# A minibinder against a Shewanella HEPN protein, one side chain at a time

A glutamate on a helix of the target, a HEPN domain-containing protein from Shewanella, was the busiest residue of this site. Arginines from different helices of the starting 66-residue minibinder converged on it. The structures and binding effects described here are model predictions, and experiments might show something different.

The target: MDTKTRRMRQTASMYLGVSQRLFDTKNGDDGWVGALNAALAIEVFIKSHLAYTDKTVPKKHGLLALFLRLNGREQNHLIKEYKAESEGTQLSGNLKEDLIKFNNLFVDARYIYDKGSIKSTGNDVLLCANILSTIIYSMQGS

The starting binder: MSAEDYRAALKIMRRERRELRKSGIESFEEAIEKMKKELKKNGFDDLDDRLENMISLSVRRVFGFA

The two are predicted to dock like this:
């Protein structure tokens, strides 16, 4: 495994760890920071797979757009495994819909100062990030 | 561990997660130990740090949490 892919997974895991710790403290005021860090983890995990398969890693941060840069086999594998891993959880099990939904966290973060706080601070984005981490490691190995 | 090894472990954990939910288990620590035992039973005798983290995340989902 090349150094770029390994560094990207390490960075994504750091965002995931921060998100996990923030949600574990159950501080409602910090919930949006936890959610944003989970969304960043999702972004970098997907980018790590583009790097792993020698694709150009774009600077854009649209979660679905990044996912769609994967080849069809990779997309179908992630969709299938995400549905299986989501079983019994609060997630819909639809990866594409969830990526669209969680991308709104990046947009909403720009307006926090106008709204005081983001009301959509559930931990479903953290759950998605955890599941994608698991699946991507199962596609790349250690 | 290879990607194949992680895929096999993930399938075992997915199956065991279902069994743990059916059992009505309430102890996080007990669920962790049961998951580790099931993995070891299926040939994962040495659990590296990544797999230990995957176990923790998988067991959290038994209790309906990330």
């Amino acid at each position: 495994m090349d150094t770029k892919t390994r560094r990207m997974r390490q960075t994504a895991s750091m965002y995931l760890g921060v998100s996990q710790r923030l949600f574990d403290t159950k501080n409602g005021d910090d919930g949006w920071v936890g959610a944003l860090n989970a969304a960043l983890a999702i972004e970098v995990f997907i980018k790590s797979h583009l790097a792993y398969t020698d694709k150009t890693v774009p600077k854009k941060h649209g979660l679905l757009a990044l996912f769609l840069r994967l080849n069809g086999r990779e997309q179908n594998h992630l969709i299938k495994e995400y549905k299986a891993e989501s079983e019994g959880t609060q997630l819909s099990g639809n990866l594409k819909e969830d990526l669209i939904k969680f991308n709104n966290l990046f947009v909403d973060a720009r307006y926090i100062y106008d709204k005081g706080s983001i009301k959509s601070t559930g931990n479903d984005v953290l759950l998605c990030a955890n599941i994608l981490s698991t699946i991507i490691y199962s596609m790349q190995g250690s | 561990m290879s990607a194949e090894d992680y895929r096999a472990a993930l399938k075992i954990m997915r199956r065991e997660r279902r069994e743990l939910r059916k059992s009505g288990i309430e102890s996080f620590e007990e669920a962790i130990e049961k998951m580790k035992k099931e993995l070891k039973k299926n040939g994962f005798d040495d659990l590296d740090d990544r797999l230990e983290n995957m176990i923790s995340l998988s067991v959290r989902r038994v209790f309906g949490f990330a």

That glutamate was target E85, which formed salt bridges with binder R14, R17 and R61. The binder's first helix ran from the target's C-terminus toward the loop holding E87 and G88. Its third helix and tail reached from target Y137 across to Q20 and D24.

Each variant made one swap in the binder and was compared with the reference, the best design up to that point. A swap was carried forward only if it improved the prediction.

## The first helix

A3R lengthened an alanine near the binder's N-terminus that rested against target M139. The predicted strength of binding held steady. The arginine kept that contact and reached target S138 and Q140 too, but formed no salt bridge, and the extra surface apparently counted for little.

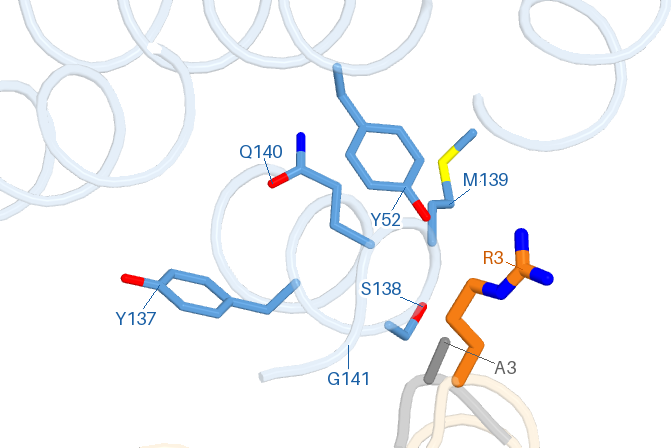
A3R near target S138, M139 and Q140, with the old side chain in gray, the new one in orange and target residues in blue. Throughout, dashed lines are the polar contacts of just the one model drawn; the description keeps to bonds found in a majority of the models.

L10Q put a polar amide in place of a leucine that packed against target E85 and T134. Versus the reference, this variant was predicted to be the weaker binder. Glutamine kept both neighbors and added a hydrogen bond to E85, while binder M1 and A3 lost contacts. A sheltered amide must give up its water, and the new bond may not have repaid that cost.

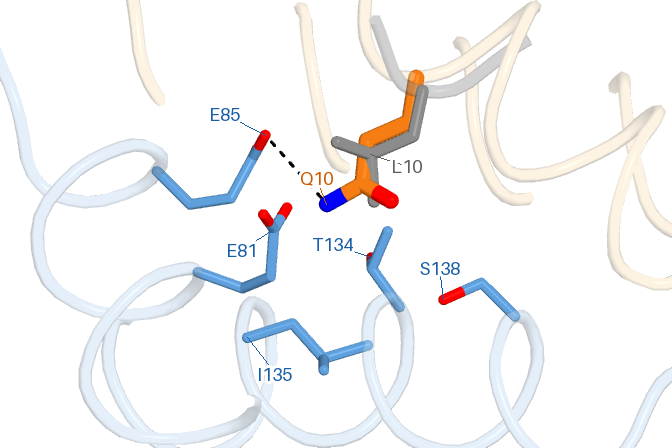
L10Q among target E81, E85, T134 and S138.

## The tail and the end of the third helix

F65V shrank a phenylalanine in the binder's tail that had no steady contact with the target. The verdict was a predicted gain, and this variant became the reference. Valine made no lasting contact either, though binder M54 now packed on target T134. Removing an idle ring may have helped the binder settle, but the contacts offered no direct explanation.

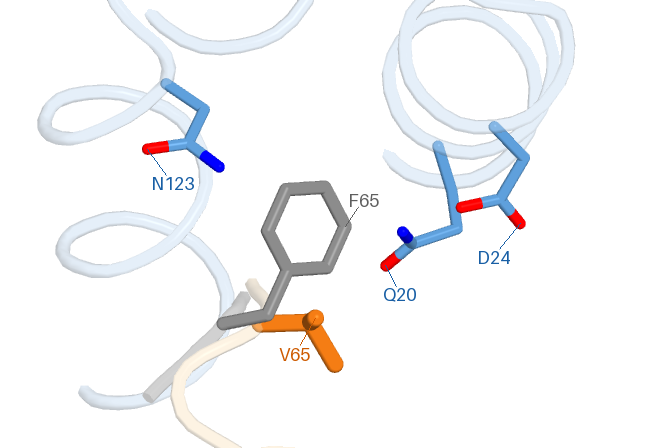
F65V with target Q20, D24 and N123.

A66D charged the binder's last side chain. The alanine had packed on target N123, L126 and L127, with its backbone hydrogen-bonded to Q20. Predicted binding fell sharply. The aspartate left that patch and only grazed target K26, and contacts at the binder's far end changed too. A carboxylate was probably a poor match for a leucine-lined surface.

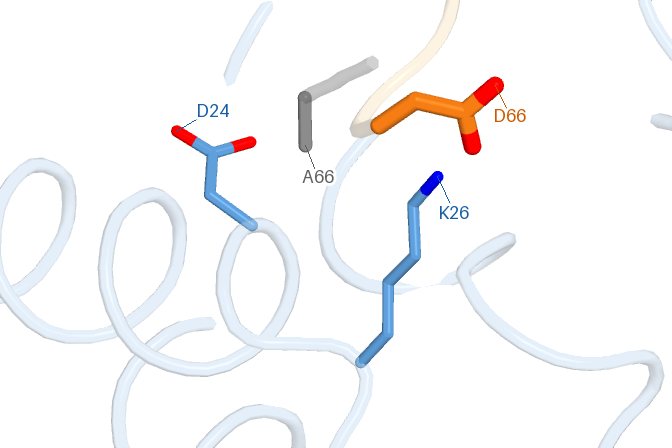
A66D near target D24 and K26, with the old binder laid onto the new pose.

R60N shortened a third-helix arginine that formed a salt bridge with target D24. Against the reference, the variant was expected to bind far more weakly. Asparagine found no steady partner, and binder A66 lost its hydrogen bond to target Q20. Reaching D24 likely took both length and positive charge.

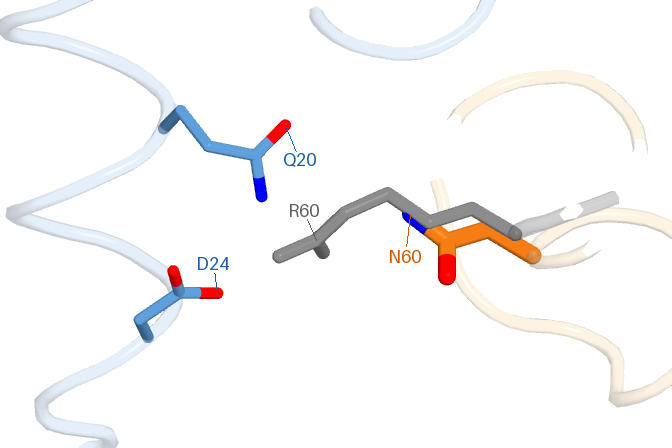
R60N opposite target Q20 and D24.

## The two ends of the binder

Y6W enlarged a first-helix tyrosine that lay on target S138, G141 and S142. The computed verdict was neutral. Tryptophan covered the same residues, reached target Y137 and hydrogen-bonded to S142, while binder R61 lost its packing on target L127. Either ring seemed able to cover this stretch of small residues.

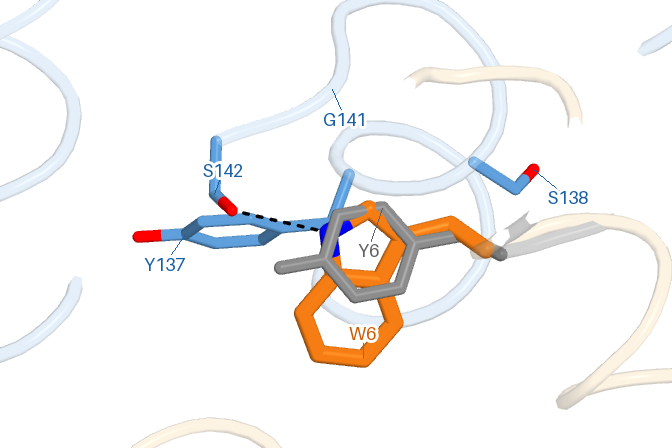
Y6W beside target Y137, S138, G141 and S142.

A66Y placed a ring where the terminal alanine met target Q20, N123, L126 and L127. Modelled binding weakened. Tyrosine kept all of these contacts, but binder R50, M54 and R61 each gave up an interaction. Perhaps the extra bulk nudged the third helix. Together with the aspartate result, this suggested a preference for a small, uncharged residue.

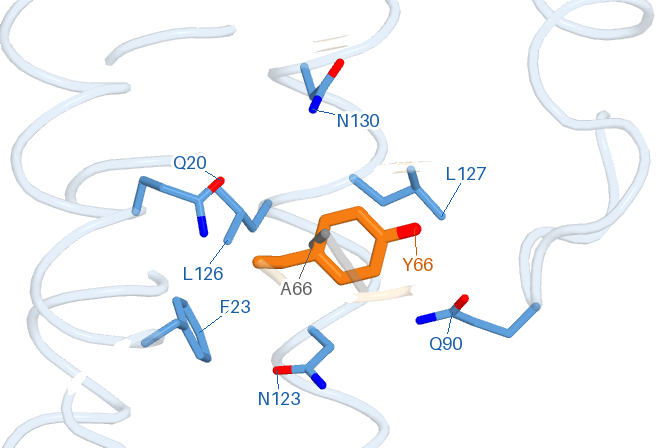
A66Y with target Q20, N123, L126 and L127.

## Facing the acidic residues

R17F replaced a first-helix arginine, salt-bridged to target E85, with a hydrophobic ring. The variant was predicted to be a much weaker binder than the reference. The complex could not be placed with confidence, so there were no new contacts to read. A bulky, nonpolar group may have suited this acidic corner poorly, but the swap alone could not separate that effect from the loss of charge.

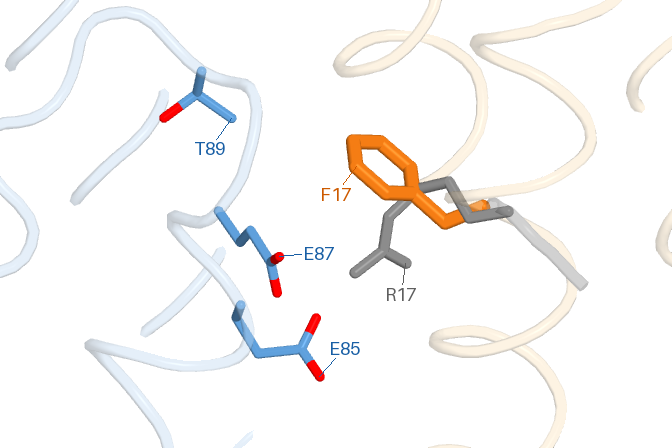
R17F near target E85, E87 and T89.

R60Y tried an aromatic residue in place of the arginine paired with target D24. The verdict was a large predicted loss, again without a reliable binding arrangement. Tyrosine is longer than asparagine but equally uncharged, so both results pointed toward the salt bridge as the thing that mattered.

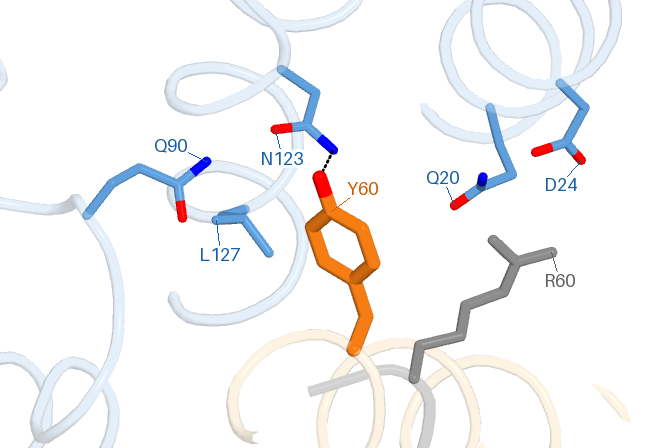
R60Y with target Q20, D24 and L127.

## Along the first helix to the E87 loop

Y6D exchanged the ring lying over target S138, G141 and S142 for a small acid. The predicted strength of binding dropped steeply. Aspartate touched only S138, and new hydrogen bonds from binder R50 and R61 did not compensate. Since tryptophan had been tolerated, the likely problems were lost surface and a negative charge near the target's C-terminus.

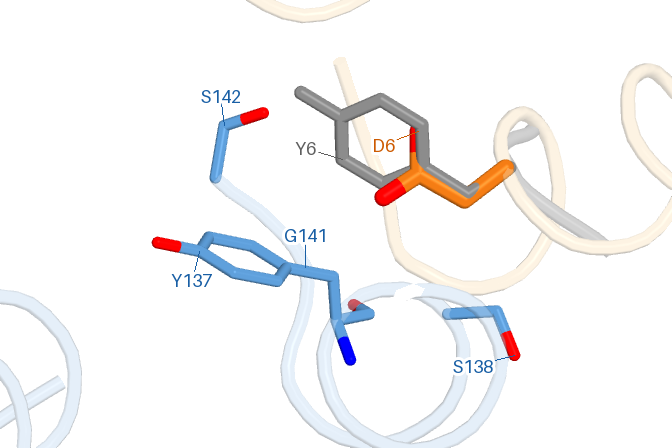
Y6D beside target S138, G141 and S142.

R21E reversed the charge of a first-helix arginine that, in the reference, hydrogen-bonded to the backbone of target E87. This variant was expected to be by far the weaker binder. Glutamate made no stable contact. It cannot donate a hydrogen bond to a backbone carbonyl, and the acidic side chain of E87 may also have repelled it.

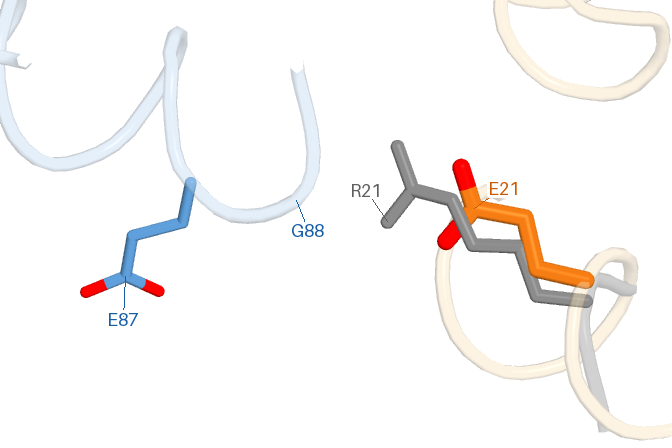
R21E facing target E87 and G88.

## The middle of the interface

R61F changed a third-helix arginine with a double role: a salt bridge to target E85 and packing on T89, L127 and I131. The computed verdict was a loss. Phenylalanine preserved the packing but could not form the salt bridge. Arginine probably suited this spot because its hydrocarbon stem could lie on nonpolar residues while its tip reached the acid.

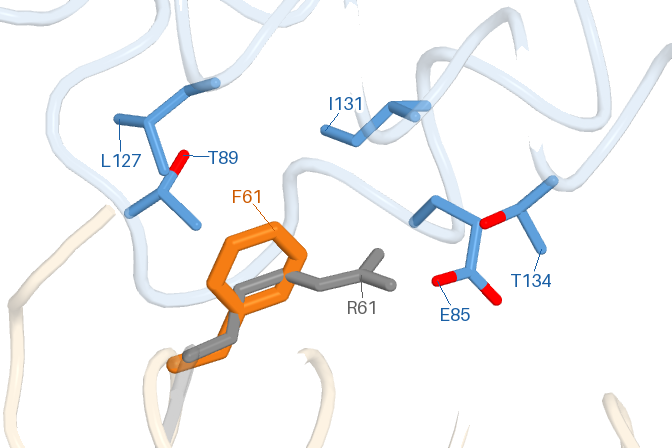
R61F among target E85, T89, L127 and I131.

## Beside target S138

R7W replaced a first-helix arginine that packed on target S138 and hydrogen-bonded to its backbone. Predicted binding stayed about the same. Tryptophan lost the hydrogen bond but kept the packing and spread onto target H77 and E81. The broader contact may have made up the difference.

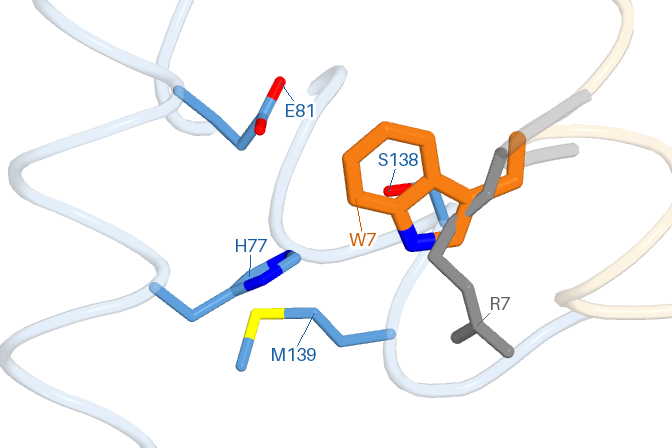
R7W with target H77, E81 and S138.

R7T put a short, branched residue in place of that same arginine on target S138. Relative to the reference, it was modelled as a far weaker binder. Threonine retained a hydrogen bond to the S138 backbone but lost the packing, the reverse of tryptophan. Surface coverage therefore seemed to matter more than the bond, although threonine's modest helix propensity could have contributed.

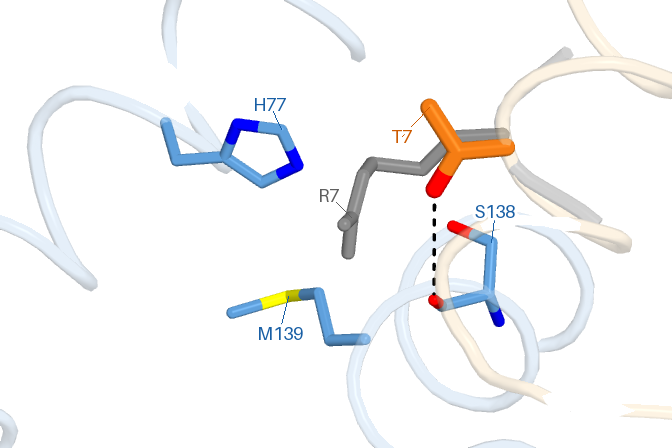
R7T with target H77, S138 and M139.

## Around target Y137 and E85

R50N shortened a third-helix arginine that packed on target Y137 and hydrogen-bonded to it. The verdict was a large predicted gain, and the variant took over as the reference. Asparagine kept the packing without the hydrogen bond. Binder M54 moved from target T134 to Y137, binder L57 reached target L16, and binder R21 packed on target G88. The smaller residue may have let the helix seat better, and it also removed a positive charge from the vicinity of target R9.

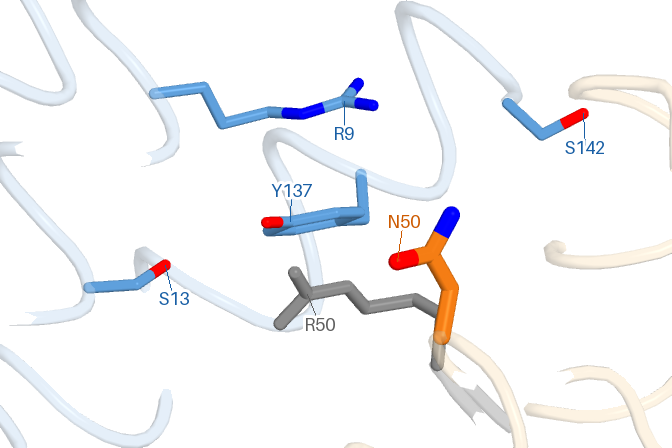
R50N with target R9, Y137 and S142.

R17N gave a small amide to the position whose arginine bridged to target E85. Predicted binding strengthened, making this the new reference. Asparagine had no steady target contact, while binder A66 gained packing on target F23. With binder R14 and R61 already serving E85, another arginine may have crowded the site. The earlier phenylalanine result, obtained in a different background, thus more likely reflected the ring than the missing charge.

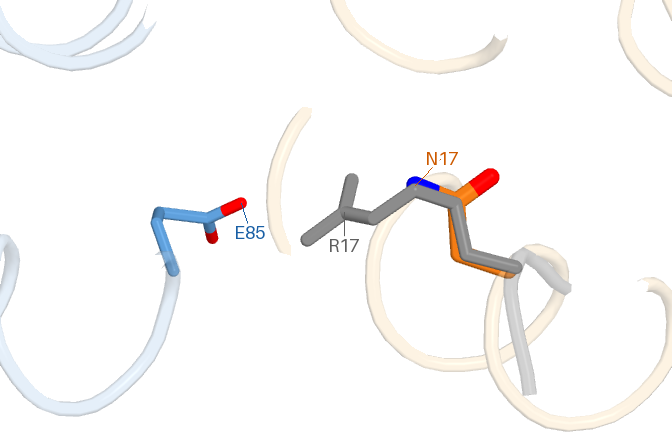
R17N opposite target E85.

## The length of the first helix

L10M offered a more flexible hydrophobic residue in place of the leucine on target E85 and T134. It was predicted to bind about as well as the reference. Methionine packed on target E81 and T134, and binder R14 picked up packing on E85. Set beside glutamine, it suggested that nonpolar character mattered more than exact shape.

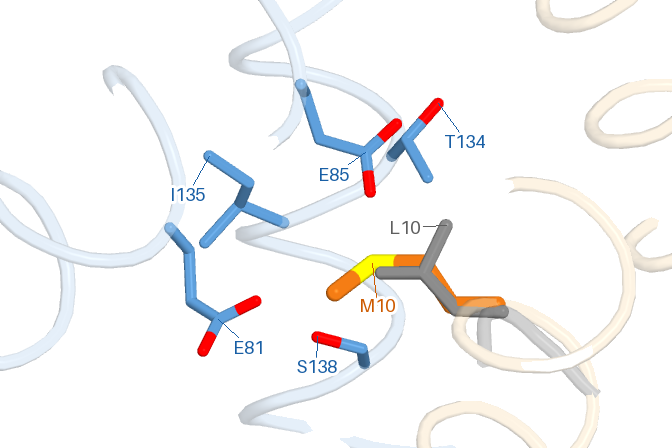
L10M among target E81, E85 and T134.

R21K kept the positive charge of the arginine that hydrogen-bonded to the target's E87 backbone and packed on G88. The computed verdict was a large loss. Lysine bonded to the G88 backbone instead, and binder R14, M54 and R61 each lost some packing. Charge alone was evidently not enough: the loop seemed to favor arginine's reach and its flat, hydrogen-bonding tip.

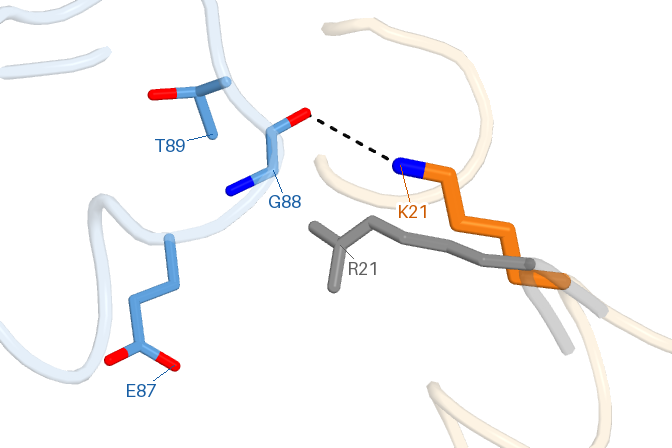
R21K facing target E87, G88 and T89.

A3R was tried again in the current reference, where the alanine still rested on target M139. This time the predicted strength of binding shrank greatly. Arginine touched M139 and Q140, but binder R7 lost its hydrogen bond to the target's S138 backbone and binder R61 lost its bond to T134. A swap that had been neutral earlier may have disturbed a fit that had since changed.

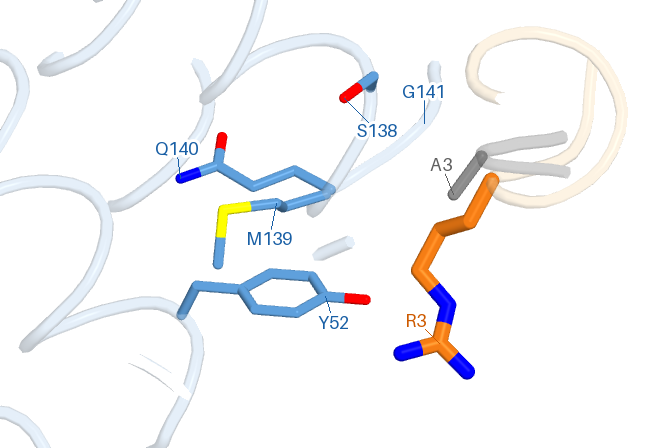
A3R beside target S138, M139 and Q140.

## What this target wants

The best design overall was F65V+R50N+R17N, predicted to bind far better than the start and with a confidently modelled interface. In that model, binder V65 held the patch formed by target Q20, N123, L126 and L127, while binder A66 lay against target F23 and N123.

Its sequence: MSAEDYRAALKIMRRENRELRKSGIESFEEAIEKMKKELKKNGFDDLDDNLENMISLSVRRVFGVA

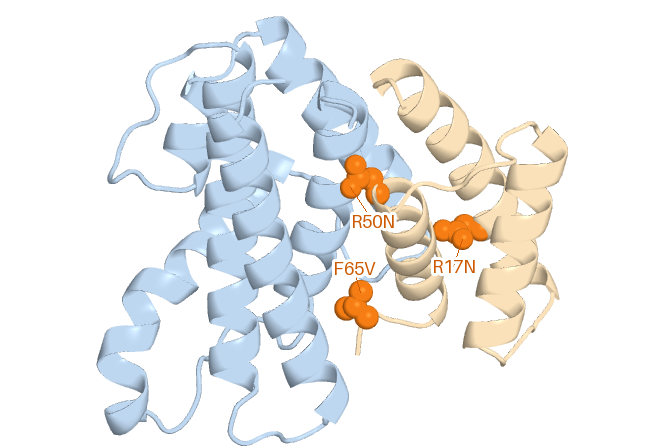
The final complex, with the target in pale blue, the binder in pale orange and the side chains that differ from the start as orange spheres.

The predictions favored arginine at binder position 21 for the target's E87 loop, at 60 for D24, and at 61 for E85 and the nonpolar surface beside it. Binder R14 also bridged target E81 and E85, and M54 and L57 supplied packing, though none of these was varied.

On the binder's first helix, the models preferred an aromatic ring at 6, a large side chain at 7 and a hydrophobic one at 10, covering the target from T134 to its C-terminus. Smaller residues did well elsewhere: asparagine at 17 and 50, valine at 65, and alanine at 3 and 66.

The predictions argued against acids at binder positions 6, 21 and 66, rings at 17, 60, 61 and 66, and even lysine at 21. An added hydrogen bond did not reliably help, and two of the retained swaps gave up a polar interaction. The target appeared to want well-placed arginines, with close packing between them.